User: The target is the HPt domain-containing protein from Mongoliitalea, and the binder is a nanobody. Residues are numbered sequentially along each chain as shown.
Target sequence: MPINLNIIDVLAEGDIEFKNELVTALYNSLNEFKERYILGAREHDMAAIQEIRHKVKPSLSLFEMHELTRIVYEGKAILEENGFSPEFRDHLILFRQQVDQAIAYIKPLVEA
Starting binder sequence: QVQLQESGGGLVQPGGSLRLSCAASGLISNKRFRSWYRQAPGKERELVATTGRSGVGTQYADSVKGRFTISRDNAKNTVSLQMNSLKPEDTAVYYCNLFDLIGGKIPEYWGQGTQVTVSS

In silico complex, binder last:
Amino acid sequence: MPINLNIIDVLAEGDIEFKNELVTALYNSLNEFKERYILGAREHDMAAIQEIRHKVKPSLSLFEMHELTRIVYEGKAILEENGFSPEFRDHLILFRQQVDQAIAYIKPLVEA
Amino acid sequence: QVQLQESGGGLVQPGGSLRLSCAASGLISNKRFRSWYRQAPGKERELVATTGRSGVGTQYADSVKGRFTISRDNAKNTVSLQMNSLKPEDTAVYYCNLFDLIGGKIPEYWGQGTQVTVSS
């Protein structure tokens, strides 16, 4: 599963309003992450990718988003070693698939 | 302004215990998470433990589950990390964090850290 939703319930401690705020904020953060990461890749903007990676990393950690985290760190290594290469383009396919799965996974909770 | 001060680090043998404490000044909101992170040399800072607003909800990194216990005392505005069965791989600078993980618009506060060294 792309996001450990049980952690949201544990941290909200029964506060439904706070839970809804957390869910909405995570959803918005994942959409921002996707948008800025892909734009940075299109523009070959290494600093923009680094910035959005840094911004999102605490959320990836807290919500146990292990597969997206793995893919993000693999992309970091590829970019640092080979730049905007065919390998990085292959990474972007996997990144888009994984971030979209996470967004789709949480979206029903935002709309509920 | 919120200021965070960690304490309780030190040198300990494998299998030993330490208790870290973090005092926060200036912040009253009990809706924020209290977290411990750690950073070993050459590694990324990683989440160790988090507790919700009352201290009842807790979450731990897999590498420390069963060995570490986070607790908070809202009356004293402190968060603590009890670390048992310490291993060399627990060696790191430990940071407490007052952090809203959503959106980054609420201020994120870090302490200066306390060193924990587990060495035989």
């Amino acid at each position: 599963m792309p996001i450990n939703l049980n952690i949201i319930d544990v941290l909200a401690e029964g506060d439904i309003e706070f839970k809804n705020e957390l869910v909405t904020a995570l959803y918005n953060s994942l959409n921002e992450f996707k948008e800025r990461y892909i734009l940075g890749a299109r523009e070959h903007d290494m600093a923009a990718i680094q910035e959005i990676r840094h911004k999102v990393k605490p959320s990836l950690s807290l919500f146990e988003m292990h597969e997206l985290t793995r893919i993000v760190y693999e992309g970091k290594a590829i970019l640092e070693e080979n730049g905007f290469s065919p390998e990085f383009r292959d990474h972007l396919i996997l990144f888009r698939q994984q971030v979209d799965q996470a967004i789709a996974y949480i979206k029903p909770l935002v709309e509920a | 302004q919120v200021q965070l001060q960690e304490s309780g680090g030190g040198l300990v043998q494998p299998g030993g215990s330490l208790r870290l404490s973090c005092a926060a000044s200036g912040l009253i909101s009990n809706k924020r998470f209290r977290s411990w992170y750690r950073q070993a040399p050459g590694k990324e800072r990683e989440l160790v433990a988090t507790t919700g607003r009352s201290g009842v909800g807790t979450q731990y990194a897999d590498s420390v589950k069963g060995r570490f216990t986070i607790s908070r005392d809202n009356a004293k505005n402190t968060v603590s990390l009890q670390m048992n069965s310490l291993k060399p791989e627990d060696t790191a600078v430990y940071y407490c964090n007052l952090f809203d993980l959503i959106g980054g618009k609420i201020p994120e506060y870090w302490g200066q850290g306390t060193q924990v060294t587990v060495s035989s």
Every structure and every effect on binding discussed here comes from computational prediction, not from a laboratory measurement. Take the starting binder as the current lead. What would you expect if I106L, in CDR3, were applied to it and tested against the target?

Expert: Ile106 has no lasting contact with the target in the starting model. Expect stronger binding, probably; the predicted gain is plain, and I106L joins the current lead. The new Leu106 rests against the target's Ala25. The likely reason is that leucine, just as greasy but differently branched, can reach a nonpolar helix surface that isoleucine misses. As the only mutation in the trial, it earns the credit itself.

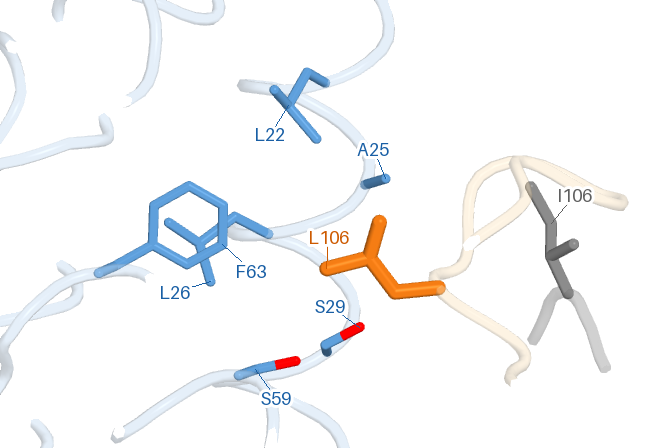
Close-up of I106L, with the old side chain in gray, the new one in orange and target residues in blue, including Leu22, Ala25, Leu26 and Phe63. The close-ups each come from a single predicted structure, whose polar contacts are dashed; the text counts only contacts that most of the models share.

User: Next come F33L in CDR1 with G57L and T58N in CDR2. Judge this triple variant: does binding to the target drop?

Expert: Phe33 lies among the target's Leu11, Phe18, Leu22 and Leu62. Gly57 offers its backbone to Glu13 as a hydrogen bond, and Thr58 only grazes Val10. Yes, binding is predicted to drop, so the current lead stays as it was. The model gives no reliable bound arrangement, so the new contacts can't be read. Leucine is smaller than phenylalanine and lacks its ring, so it probably fills that greasy pocket less well, but the three mutations can't be separated.

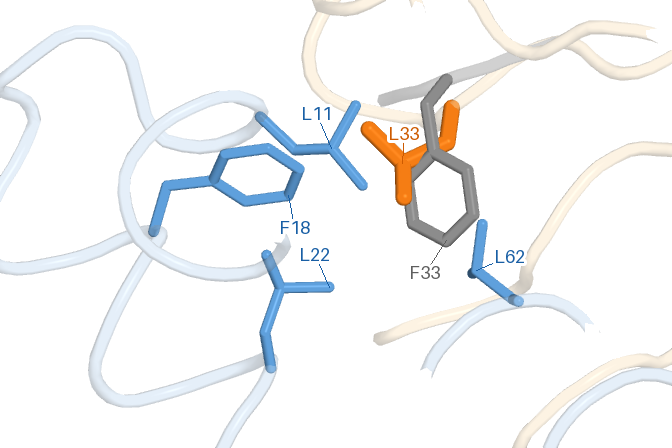
Close-up of F33L beside target residues Leu11, Phe18, Leu22 and Leu62.

User: Now R32Y in CDR1, with G52L and R53K in CDR2. Is the predicted binding lower or higher?

Expert: In the current lead, Arg32 has no steady partner on the target, Gly52 lightly touches Leu11 and Glu13, and Arg53 forms a salt bridge with Asp15. Lower, by prediction, and the lead is unchanged. No trustworthy pose comes out, so the contacts don't explain the loss. Lys53 keeps the positive charge, which suggests that charge alone at this position can't rescue the combination.

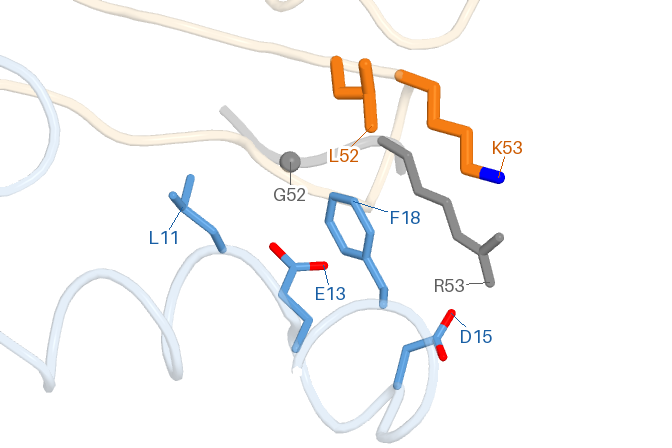
Close-up of G52L and R53K near target residues Leu11, Glu13, Asp15 and Phe18.

User: Try a single mutation, S54R, in CDR2. What would you expect against the target?

Expert: Ser54 hydrogen-bonds to the target's Glu13 through both its backbone and its side chain. Expect roughly unchanged binding: the prediction shows no clear difference, and the current lead keeps Ser54. Arg54 retains the backbone bond, and its long side chain adds a salt bridge with Glu13 and a hydrogen bond to that residue's backbone. Opposite charges explain the new pairing, but the contacts don't show why it brings no net benefit. Serine may already satisfy Glu13 well enough.

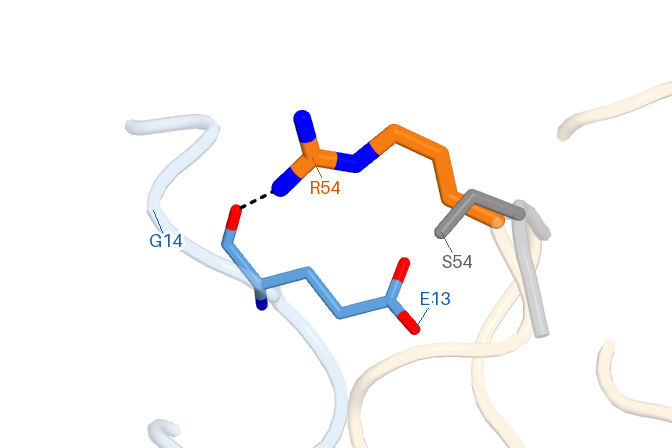
Close-up of S54R beside target residues Glu13 and Gly14.

User: Next, G52D and G57D in CDR2, together with L101I in CDR3. Does binding to the target drop?

Expert: Gly52 brushes Leu11 and Glu13, Gly57 gives Glu13 a backbone hydrogen bond, and Leu101 sits against Phe18, Glu21 and Leu22. Yes, it is predicted to drop, and by a large margin; the lead stands. The model can't place this variant with confidence. Two new acids close to the acidic Glu13 would be expected to repel it, although L101I may share the blame.

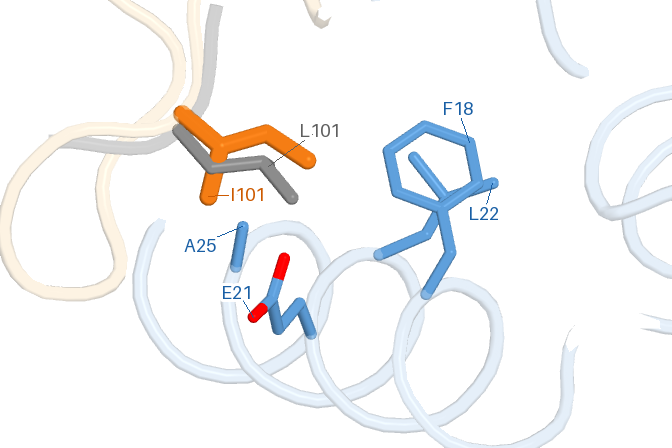
Close-up of L101I near target residues Phe18, Glu21, Leu22 and Ala25.

User: What about R32W in CDR1 with G52T and G57T in CDR2? Is the predicted binding higher or lower than the current lead's?

Expert: The old residues are familiar: Arg32 without a steady contact, Gly52 lightly touching Leu11 and Glu13, and Gly57 bonded to Glu13 through its backbone. Lower, the model says, so nothing is carried forward. Trp32 still finds no partner. Thr52 and Thr57 both gain side-chain hydrogen bonds to Glu13, and Thr57 keeps its backbone bond. Meanwhile, Ser54 and Val56 lose their backbone bonds to Glu13. The new polar contacts may simply replace better ones.

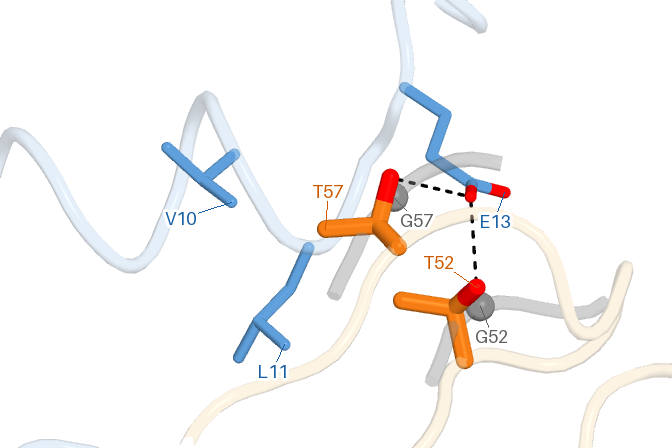
Close-up of G52T and G57T around target residues Val10, Leu11 and Glu13.

User: Take G55D in CDR2 and F99Y in CDR3. What would you expect from that pair?

Expert: Gly55 lightly touches Glu13, while Phe99 lies against Pro58 and Leu62. Expect weaker binding, likely; the current lead is kept. No dependable pose is available to show where the new side chains go. Asp55 would bring negative charge towards Glu13, a plausible source of trouble, but F99Y changes at the same time and its share is unknown.

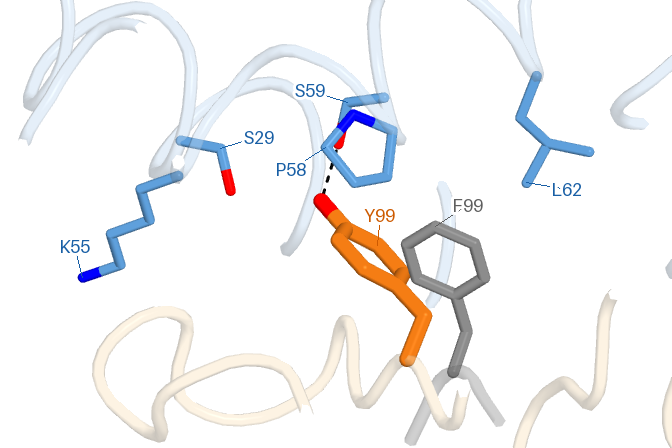
Close-up of F99Y near target residues Lys55, Pro58, Ser59 and Leu62.

User: Now G55N and G57Y in CDR2 with F99V in CDR3. Judge the variant: does binding drop?

Expert: Gly55 makes its slight contact with Glu13, Gly57 its backbone hydrogen bond to the same residue, and Phe99 its nonpolar contact with Pro58 and Leu62. Yes, a large drop is predicted, and the lead remains in place. Again the bound arrangement is too uncertain to interpret. Tyrosine is far bulkier than glycine and could crowd the loop beside Glu13, though valine's smaller surface at 99 could also matter.

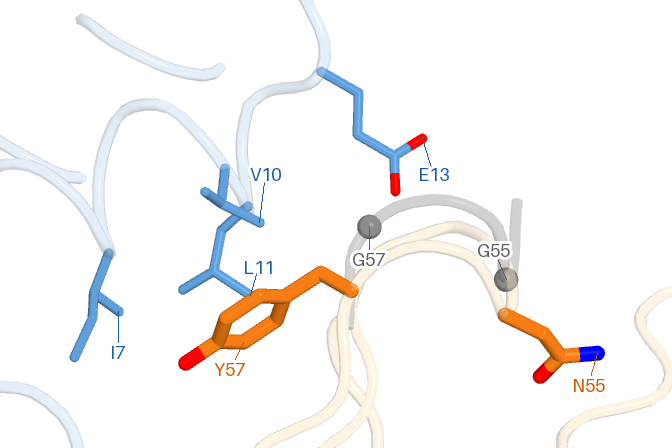
Close-up of G55N and G57Y near target residues Ile7, Val10, Leu11 and Glu13.

User: Next are G55R and V56L in CDR2 and K105G in CDR3. Would the binding be lower or higher?

Expert: Gly55 lightly meets Glu13, Val56 hydrogen-bonds to Glu13 through its backbone, and Lys105 just reaches Ala25. Lower, according to the prediction, with no change to the current lead. The pose is unreliable, so the contacts offer no explanation. Arg55 has a charge opposite to Glu13's, yet that isn't enough to save the combination.

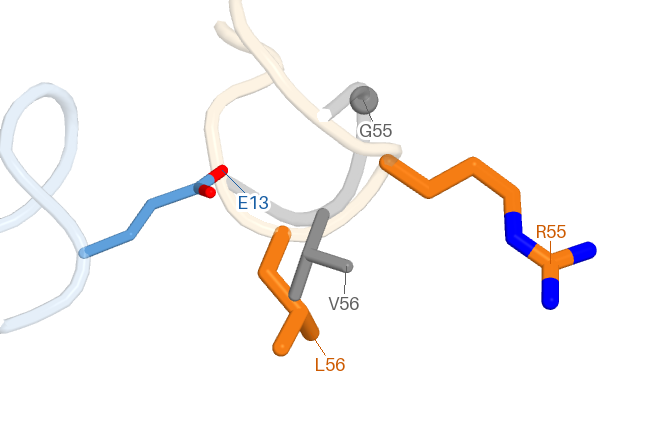
Close-up of G55R and V56L beside the target's Glu13.

User: Consider two CDR3 mutations, L101V and E108Y. What would you expect if they were tested together?

Expert: Leu101 lies against Phe18, Glu21 and Leu22, and Glu108 against Pro58. Expect much stronger binding, probably; both mutations enter the current lead. Val101 keeps the same three neighbors. Tyr108 covers Lys55 and Pro58, and its side chain hydrogen-bonds to the backbone of His54 and Lys55. A ring with a hydroxyl group plausibly suits this mixed greasy and polar patch better than an acid, but the trial doesn't isolate either mutation.

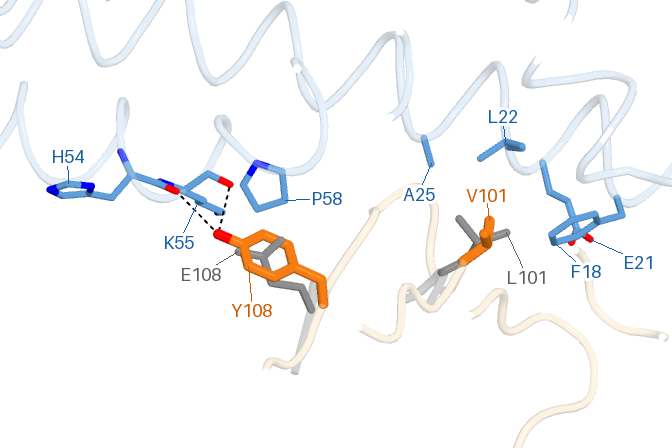
Close-up of L101V and E108Y with target residues including Phe18, Leu22, His54, Lys55 and Pro58.

User: On that lead, try R53L and V56I in CDR2 with F99G in CDR3. Does binding to the target drop?

Expert: Arg53 pairs with Asp15, Val56 offers a backbone bond to Glu13, and Phe99 rests on Pro58 and Leu62. No, it climbs in the prediction, by a plain step, and all three mutations are carried forward. Leu53 now lies against Phe18 and hydrogen-bonds through its backbone to Leu11 and Glu13. Ile56 keeps its backbone bond, while Gly99 touches nothing steadily. Elsewhere, Lys31 forms a salt bridge with Glu17. The Asp15 salt bridge therefore seems dispensable, though no single mutation can claim the gain.

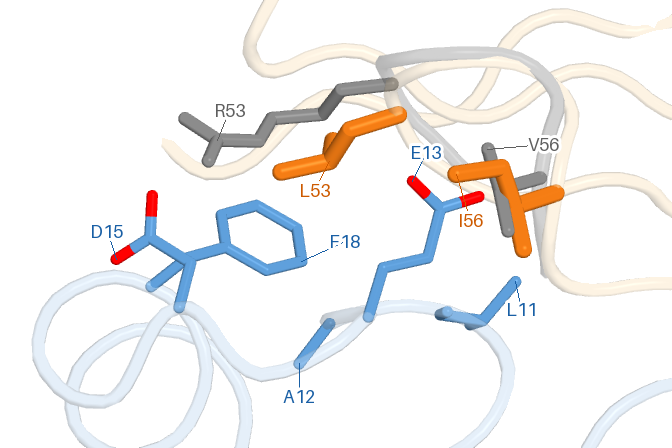
Close-up of R53L and V56I near target residues Leu11, Glu13, Asp15 and Phe18.

User: Now L53W, G57H and T58W, all in CDR2. Is the predicted binding higher or lower?

Expert: Leu53 has the Phe18 and backbone contacts just described, Gly57 bonds to Glu13 through its backbone, and Thr58 barely meets Val10. Lower, by prediction, so the lead keeps its smaller residues. Trp53 hydrogen-bonds through its side chain to Glu13 and to the backbone of Ala12. His57 keeps the backbone bond and leans on Glu13, while Trp58 gains little. Lys31 loses its salt bridge with Glu17. The added contacts don't account for the drop; crowding by three large side chains is one possibility.

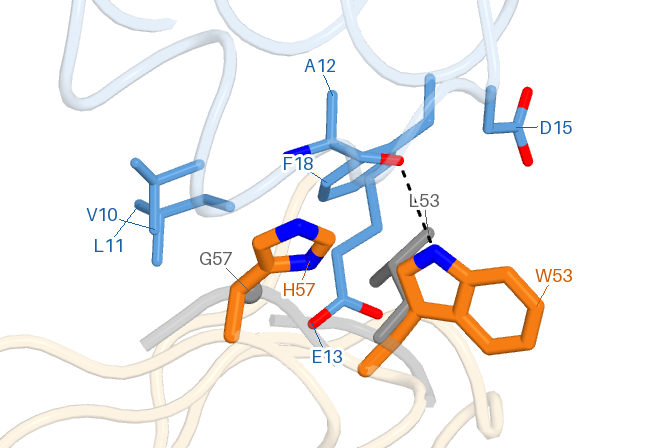
Close-up of L53W and G57H around target residues Val10, Leu11, Ala12, Glu13 and Phe18.

User: Instead, take L53I and G57S in CDR2 with P107E in CDR3. What would you expect?

Expert: Leu53 and Gly57 have the roles already given, and Pro107 has no steady target contact. Expect stronger binding, probably, by a plain margin; all three mutations join the current lead. Ile53 only skims Leu11 and Glu13. Ser57 sits against Val10 and Glu13 and keeps its backbone bond, and Glu107 comes near Lys55. Arg32 now lies on Phe18 and forms a salt bridge with Glu21, as Lys31 gives up Phe18 and Glu17. That opposite-charge pairing may help, but the trial can't say which mutation matters most.

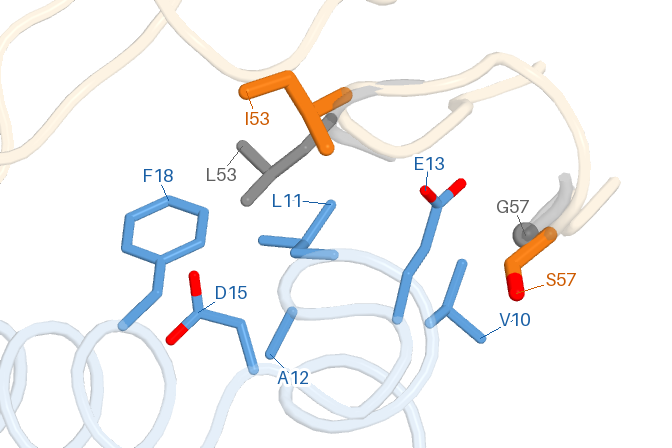
Close-up of L53I and G57S near target residues Val10, Leu11, Glu13 and Phe18.

User: Next, G55H in CDR2 with D100F and G104L in CDR3. Does binding drop?

Expert: Gly55 now gives Glu13 a backbone hydrogen bond, Asp100 lightly touches Phe18, and Gly104 bonds through its backbone to Asn28. Yes, it is predicted to drop, and the lead is unchanged. His55 keeps only a faint contact with Glu13, Phe100 has none, and Leu104 preserves the Asn28 bond. Arg32 loses Phe18 and Glu21, while Lys31 regains Phe18 and Glu17. Losing the Arg32 salt bridge may contribute, though one charge pair partly replaces another.

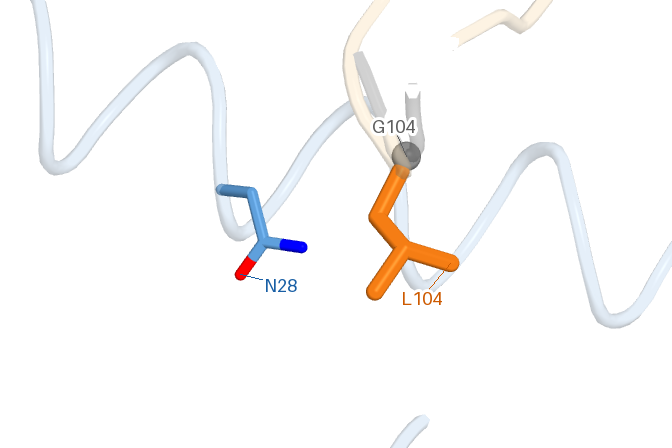
Close-up of G104L beside the target's Asn28.

User: What of R32Y in CDR1 with V101Y and K105H in CDR3? Is the predicted binding lower or higher?

Expert: Arg32 holds Phe18 and Glu21, Val101 sits against Glu21, Leu22 and Ala25, and Lys105 forms a salt bridge with Glu32 despite the nearby positive Lys55. Lower, on the model's evidence, and none of the three is kept. Tyr32 has no steady contact. Tyr101 reaches Phe18 but leaves Ala25, and His105 touches Asn28 and Glu32 without a salt bridge. Losing two opposite-charge pairs is a reasonable, unproven explanation.

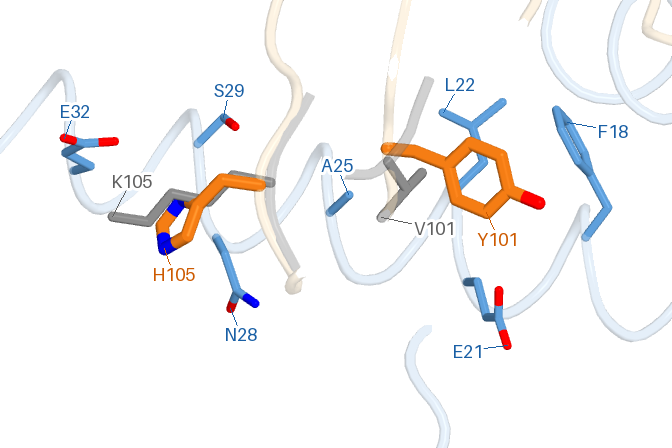
Close-up of V101Y and K105H near target residues Phe18, Glu21, Ala25, Asn28 and Glu32.

User: Finally, R32N in CDR1, S54T in CDR2 and Y108L in CDR3. What would you expect against the target?

Expert: Arg32 has its Phe18 and Glu21 contacts, Ser54 its two kinds of hydrogen bond to Glu13, and Tyr108 lies against Pro58, Ser59 and Leu62 while bonding to Ser59. Expect weaker binding, likely; the current lead survives. Asn32 makes no steady contact, Thr54 preserves both bonds, and Leu108 retains only Pro58. Lys31 picks up Asp15 and Phe18, but Lys105 loses Glu32. Leucine has no hydroxyl to replace tyrosine's bond, which may be part of the loss.

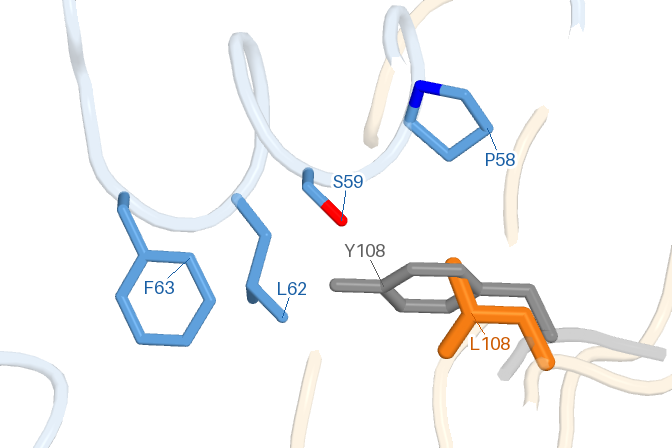
Close-up of Y108L near target residues Pro58, Ser59, Leu62 and Phe63.

User: Which design is the overall best, and what does this target want from a binder?

Expert: The best is the lead established with L53I, G57S and P107E, predicted to bind far better than the start. Relative to that start it carries R53I, V56I, G57S, F99G, L101V, I106L, P107E and Y108 in place of Glu108.
Final binder sequence: QVQLQESGGGLVQPGGSLRLSCAASGLISNKRFRSWYRQAPGKERELVATTGISGISTQYADSVKGRFTISRDNAKNTVSLQMNSLKPEDTAVYYCNLGDVIGGKLEYYWGQGTQVTVSS

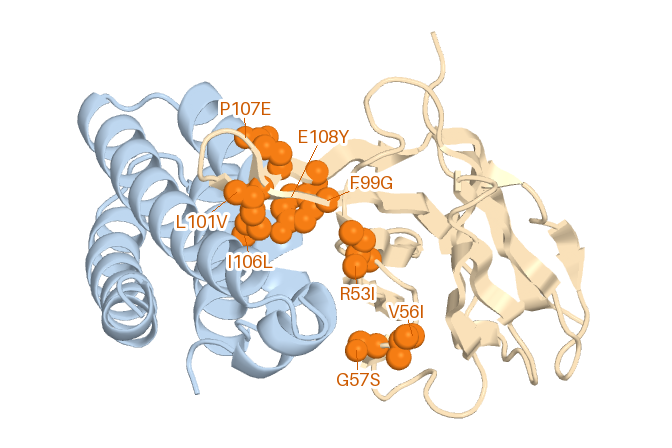
The whole final complex, with the target in pale blue, the binder in pale orange and the changed side chains as orange spheres.

The predictions favor a CDR2 that hydrogen-bonds to Glu13 through its backbone at 54 to 57. Keep 55 as glycine and 57 small: larger or charged replacements there appear only in weakened combinations, while serine at 57 appears in an improved one. Avoid placing acids beside Glu13. At 53, leucine and isoleucine accompany gains, lysine and tryptophan losses.

The greasy patch around Leu11, Phe18 and Leu62 favors Phe33. In CDR3, the predictions favor valine at 101, leucine at 106 for Ala25 and its neighbors, and tyrosine at 108 for Pro58 and Ser59. Only the leucine at 106 is backed by a mutation tested alone. Positive residues at 32 and 105 suit Glu21 and Glu32, while framework Glu44 pairs with Lys57 and Lys76, though no trial tests it. The other lessons rest largely on grouped mutations, so treat them as leanings, not rules.